# Mutating a minibinder against a diguanylate cyclase

How does a small protein hold on to an exposed strand edge beside a polar helix? That was the problem posed by this site on a diguanylate cyclase from a Gemmatimonadota bacterium. A strand edge offers backbone hydrogen bonds, but polar groups must give up water to meet a partner.

Target sequence: MDLTDSLLKRVLTDNETGLCNRNGFRLEVERTFERAQRYGFPVSIVTFRCDGGGSEALVQLARRFATAVRSSDCLARTGSCELRLLLTHEDAERTDLVVNRLGQLCRDFDELCPDGLRIESTVQDEPEREEFRRLLDDL

Starting binder, 65 residues: MKFKYKIKKIEGRYILFIYEPRKRNGKKPQRRTVYIYSIADKDNKEEAEEALRKKFEEVVKELEQ

All structures and binding changes here were computational predictions, not observations. Below, residues numbered up to 65 belong to the binder, and those from 92 upward to the target.

At the start, the binder's third strand paired with the target's strand through backbone hydrogen bonds, Val34 to Ile119 and Ile36 to Leu117. Its first two strands lay against helical Asn100 and Gln104 and the loop carrying Arg107. Each step was compared with the parent sequence, the best design up to that point.

## Glutamine in place of Glu11, aspartate in place of Arg13

The prediction was a far worse binder, with no reliable pose. Loop residue Glu11 had formed a salt bridge with Arg107, while second-strand Arg13 had bridged to Asp110 and hydrogen-bonded to the Arg107 backbone. Neutralizing one charge and reversing the other probably spoiled this complementarity.

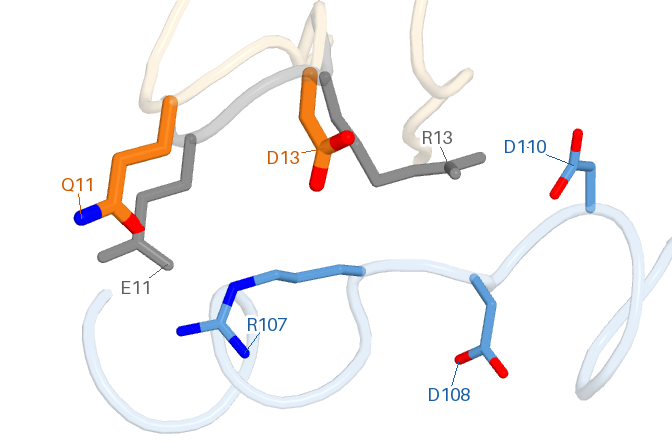
Gln11 and Asp13 overlaid on the parent's pose near Arg107, Asp108 and Asp110, with old side chains gray, new ones orange and target residues blue. Only one of the repeated predictions is pictured each time, with dashes for its possible hydrogen bonds; the text goes by what most predictions agree on, which may be fewer bonds.

## Tyrosine in place of Glu11, leucine in place of Arg32

These mutations sharply weakened predicted affinity and left the pose uncertain. Third-strand Arg32 had only grazed Asp96, Glu120 and Ser121. Losing the Glu11 salt bridge again was a plausible cause, though leucine may also have suited those polar surroundings poorly.

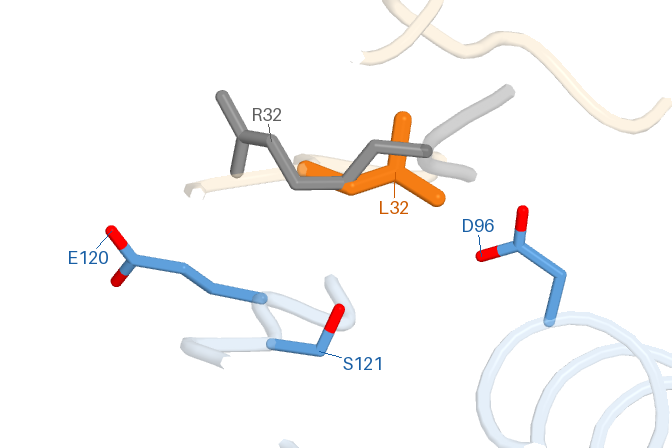
Leucine in place of Arg32, with target Asp96, Glu120 and Ser121.

## Glutamate in place of Gln30, glycine in place of Tyr35

With these third-strand swaps, the binder ended up weaker in the model. Position 30 made little contact either way. Tyr35, however, had hydrogen-bonded to the Asp115 backbone and packed against Gly116, Leu117 and Arg118. Glycine, which has no side chain and favors strands poorly, merely brushed the target, and a new Tyr37–Arg118 hydrogen bond apparently could not compensate.

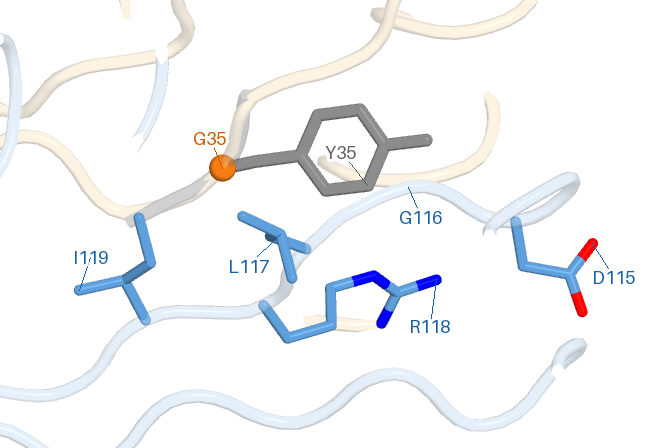
Glycine in place of Tyr35, with target Asp115 through Ile119.

## Alanine in place of Thr33, arginine in place of Tyr37

The computed binding call was a loss. Thr33, on the third strand, had hydrogen-bonded to Asp96 and Asn100 and packed against Val99. Alanine, smaller and lacking a hydroxyl, kept none of this. Further along, Arg37 only skimmed the loop where tyrosine had rested on Gly116.

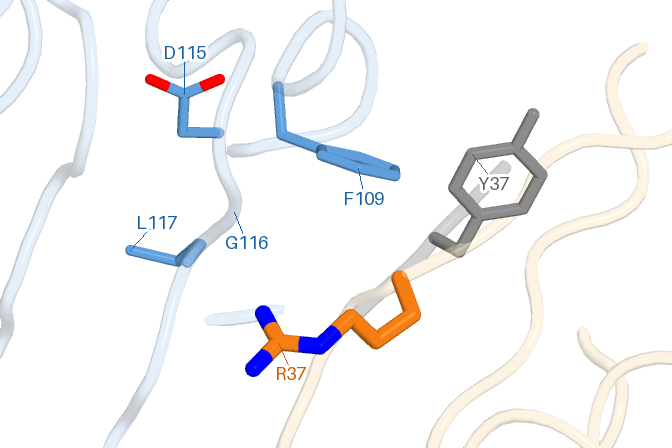
Arginine in place of Tyr37 near target Phe109, Asp115, Gly116 and Leu117, with the old binder overlaid on the new pose.

## Glutamate in place of Lys8, tyrosine in place of Arg13

Here the binder was predicted to bind better. First-strand Lys8 had made no steady contact, whereas Glu8 hydrogen-bonded to Gln104. Tyr13 gave up arginine's salt bridge and hydrogen bond but still packed against Arg107 and Asp108. Nearby, Lys6 gained a hydrogen bond to Asn100. The new bonds to the helix may have outweighed the losses, and both mutations entered the parent sequence.

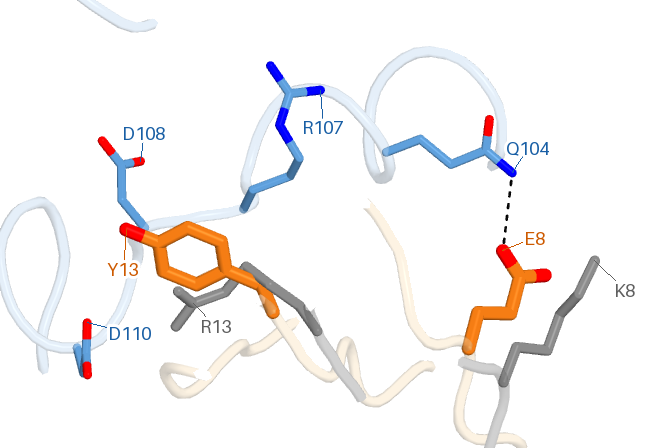
Glu8 and Tyr13, with target Gln104, Arg107, Asp108 and Asp110.

## Serine in place of Lys6, phenylalanine in place of Ile10

This first-strand pair weakened modelled binding. Short Ser6 lost the bond to Asn100, Phe10 packed against Gln104 and Arg107 as isoleucine had, and Ile36 lost contact with Gly103. The bulkier ring may have disturbed the fit against the helix.

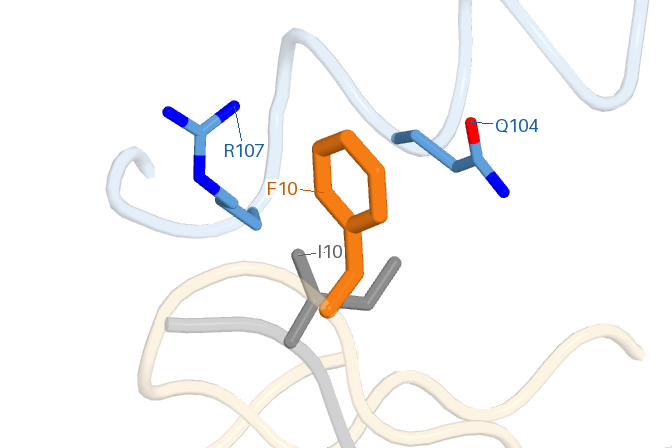
Phenylalanine in place of Ile10, with target Gln104 and Arg107.

## Phenylalanine in place of Glu8, proline in place of Tyr37

The computed result was a much worse binder without a dependable pose. Phenylalanine could not reproduce the hydrogen bond to Gln104. Proline removed a ring that had lain on Pro114 and Gly116, and its constrained backbone may have distorted the pairing strand.

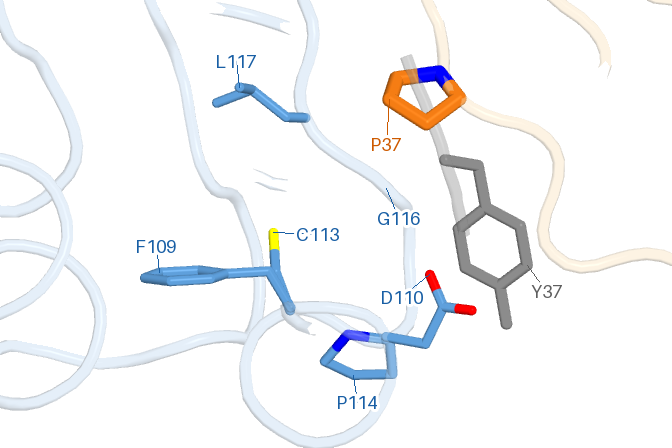
Proline in place of Tyr37, with target residues including Phe109, Pro114 and Gly116.

## Methionine in place of Tyr37, arginine in place of Ile39

Predicted affinity fell steeply, and no convincing pose emerged. Flexible methionine replaced the ring on Pro114 and Gly116, while third-strand Ile39 had scarcely reached Asp110. Arginine might seem suited to that acid, and the contacts did not explain so large a drop.

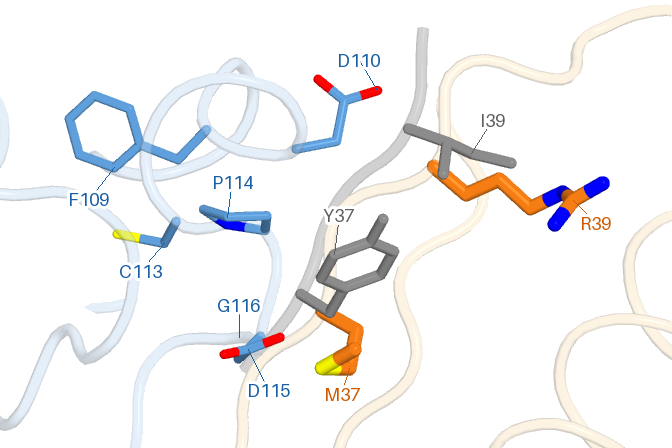
Met37 and Arg39, with target residues including Asp110, Pro114 and Gly116.

## Tyrosine in place of Val34, glutamate in place of Tyr35

These swaps left a far weaker binder in the model. Tyr34 kept the backbone bond to Ile119, hydrogen-bonded to Asp96 and packed against Val99 and Ile119. Glu35, however, retained only packing against Arg118. As with glycine there, losing tyrosine's broad coverage and its Asp115 bond was a likely cost.

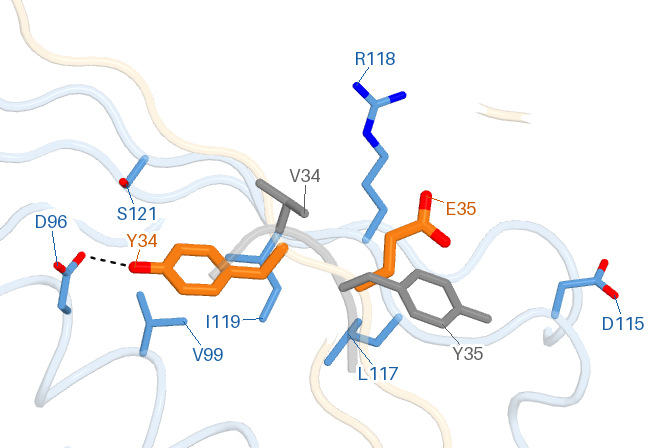
Tyr34 and Glu35, with target residues including Asp96, Asp115, Arg118 and Ile119.

## Glutamate in place of Lys6, tryptophan in place of Phe17

The predicted call was essentially no change. Glu6 lost the Asn100 bond, and the second-strand ring at 17 moved from Asn100 and Gly103 to Gly103 and Gln104. Glu8, Ile10 and Ile15 all lost Gln104, while Tyr13 and Gln30 gained contacts elsewhere. The exchanges seemed to cancel, and the parent sequence stayed.

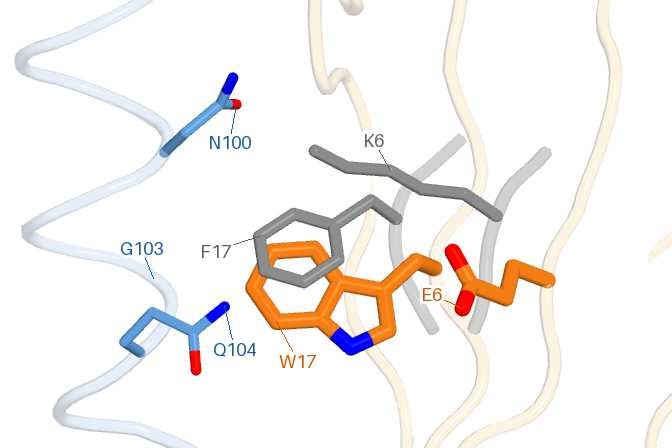
Glu6 and Trp17, with target Asn100, Gly103 and Gln104.

## Glutamate in place of Ile10, leucine in place of Lys55

This variant was expected to bind far worse. Glu10 still touched Arg107, but without a salt bridge, and lost the packing against Gln104. The Lys6–Asn100 bond also went, and Leu55, on the binder's helix, lost a faint contact with Pro114. Placing a charge where a hydrocarbon had packed was probably costly.

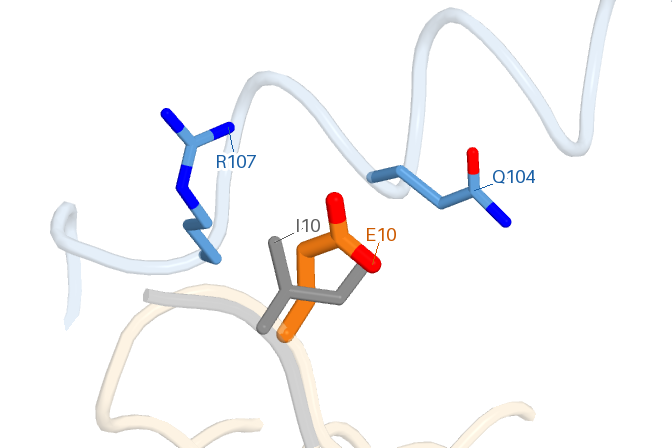
Glutamate in place of Ile10, with target Gln104 and Arg107.

## Glutamate in place of Arg32, phenylalanine in place of Ser38

Together these greatly weakened computed binding, leaving no trustworthy pose. Third-strand Ser38 had hydrogen-bonded to the target backbone from Cys106 through Asp110, in a niche probably too tight and polar for phenylalanine. Glu32 may also have been repelled by Asp96.

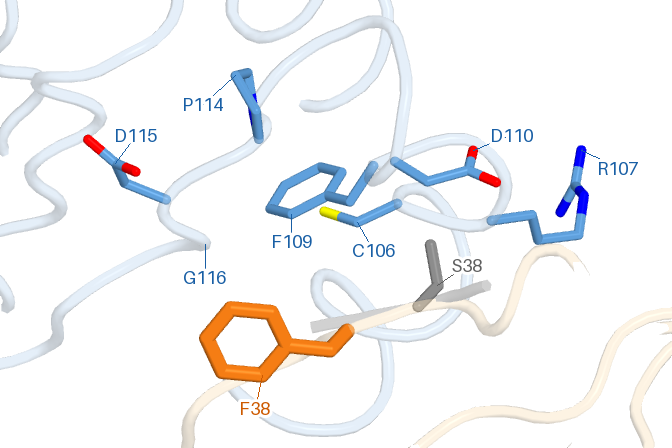
Phenylalanine in place of Ser38, overlaid on the parent's pose, with target residues including Cys106, Arg107, Phe109 and Asp110.

## Lysine in place of Tyr19, arginine in place of Lys55

This pair gave a better predicted binder. Second-strand Tyr19 had lacked steady contacts, but Lys19 formed a salt bridge with Asp96 and a hydrogen bond to Asn100. Arg55 bonded to the Pro114 backbone, and Arg32 to that of Ser121, although the Lys6–Asn100 and Ser38–Arg107 bonds were lost. Long, basic side chains seemed well suited to reaching these oxygens, and both mutations were carried forward.

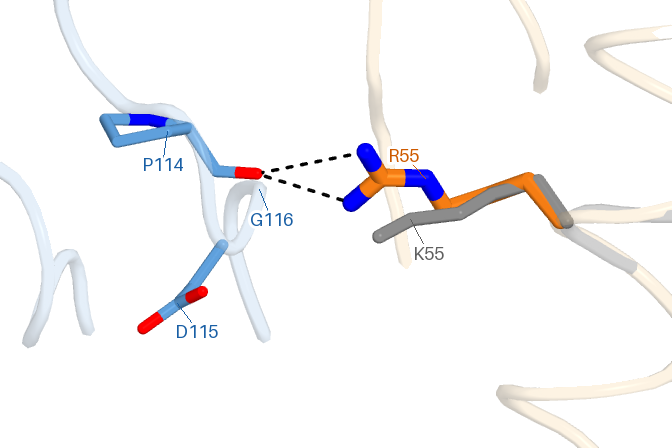
Arginine in place of Lys55, with target Pro114, Asp115 and Gly116.

## Lysine in place of Arg31, leucine in place of Arg32

These third-strand mutations markedly lowered modelled affinity. Lys31, where arginine had just grazed Asp96, gained a salt bridge with Glu120, and Leu32 bonded to Ser121 backbone to backbone. Yet the pose shifted, and Ile15 lost Gln104 while Phe17 and Lys19 lost Asn100. The local gains apparently came at the expense of the hold on the helix.

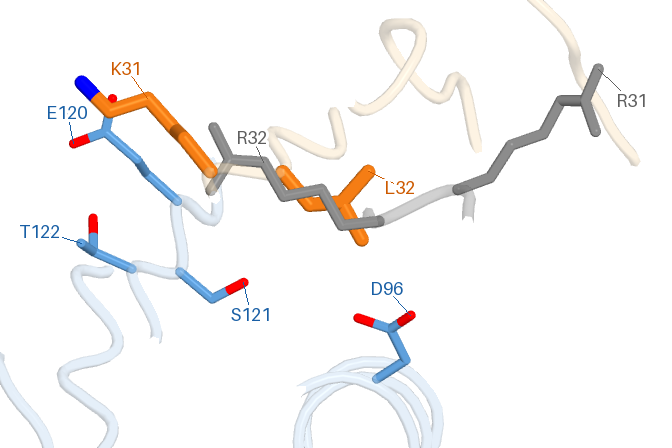
Lys31 and Leu32, with target Asp96, Glu120, Ser121 and Thr122.

## Leucine in place of Pro21, lysine in place of Tyr37

With these swaps, the binder ended up stronger in the prediction. Lys37 traded tyrosine's wider packing for a hydrogen bond to the Pro114 backbone, while still touching Gly116. Ile10 and Ile15 gained packing against Arg107, though a few contacts around Gly103 and Cys106 were lost. Position 21 made no steady contact either way, but leucine might have regularized the second strand, so neither mutation could take sole credit. Both joined the parent sequence.

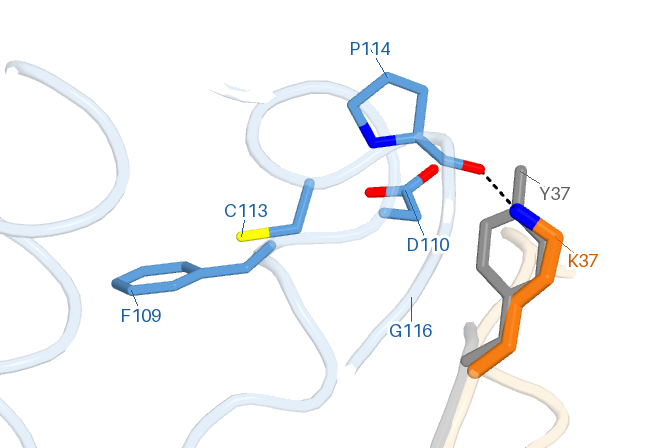
Lysine in place of Tyr37, with target residues including Phe109, Pro114 and Gly116.

## Threonine in place of Glu8, alanine in place of Thr33

The computed call was a heavy loss, with no reliable pose. Threonine was perhaps too short to reach Gln104, and alanine again removed the hydroxyl beside Asp96 and Asn100. Two polar links to the target helix were thus at risk at once.

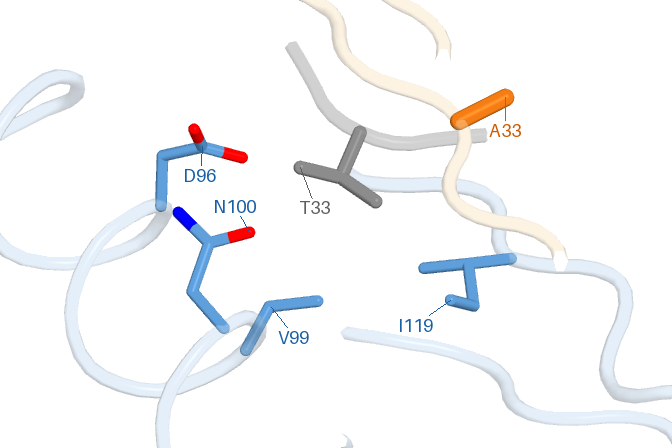
Alanine in place of Thr33, overlaid on the parent's pose, with target Asp96, Val99, Asn100 and Ile119.

## Valine in place of Gln30, lysine in place of Val34

The binder was predicted to bind much worse, and its pose was unresolved. Gln30 had by now hydrogen-bonded to the Ala92 backbone, which valine's side chain could not do. Lysine replaced a strand-favoring residue paired with Ile119, possibly loosening that pairing.

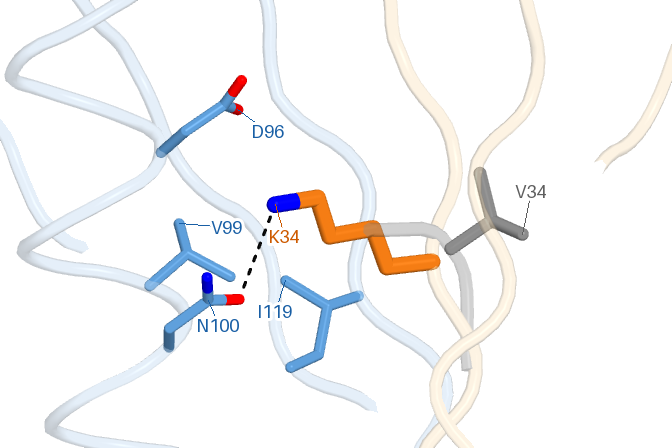
Lysine in place of Val34, with target Asp96, Val99, Asn100 and Ile119.

## What this target wants from a binder

The best design carried Glu8, Tyr13, Lys19, Leu21, Lys37 and Arg55. It was predicted to bind far better than the starting design, with a confidently modelled interface.

Final binder: MKFKYKIEKIEGYYILFIKELRKRNGKKPQRRTVYIKSIADKDNKEEAEEALRKRFEEVVKELEQ

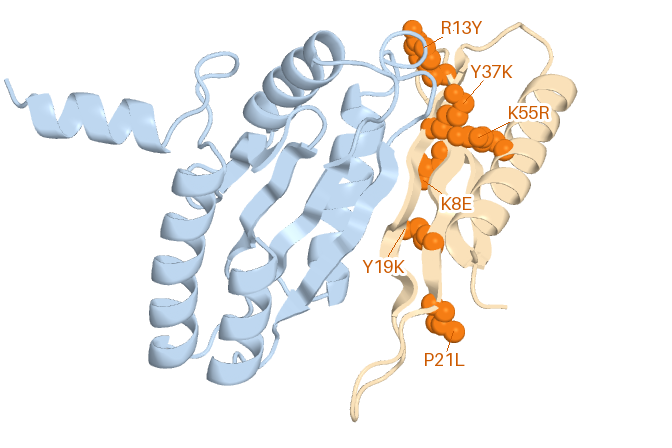
The final complex, with the target pale blue, the binder pale orange and side chains that differ from the start as orange spheres.

Because mutations came in pairs, preferences at single positions remained inferences. Above all, the predictions favored an intact third strand: Val34 and Ile36 pairing with the target backbone, Thr33 offering a hydroxyl to Asp96 and Asn100, Tyr35 covering Asp115 through Arg118, and small, polar Ser38 beside the Arg107 loop.

Around that strand, they favored acids at 8 and 11 for Gln104 and Arg107, aliphatic packing at 10 and 15, and aromatic rings at 13 and 17. Basic residues suited 19, facing Asp96, and 32 and 55, facing backbone oxygens. Lysine also suited 37, although arginine there appeared in a weaker variant.

The predictions disfavored variants that removed Glu11, Arg32, Thr33 or Tyr35, enlarged Val34 or Ser38, or put a charge at 10 or proline at 37. New contacts offered no guarantee of better predicted binding when established ones were lost.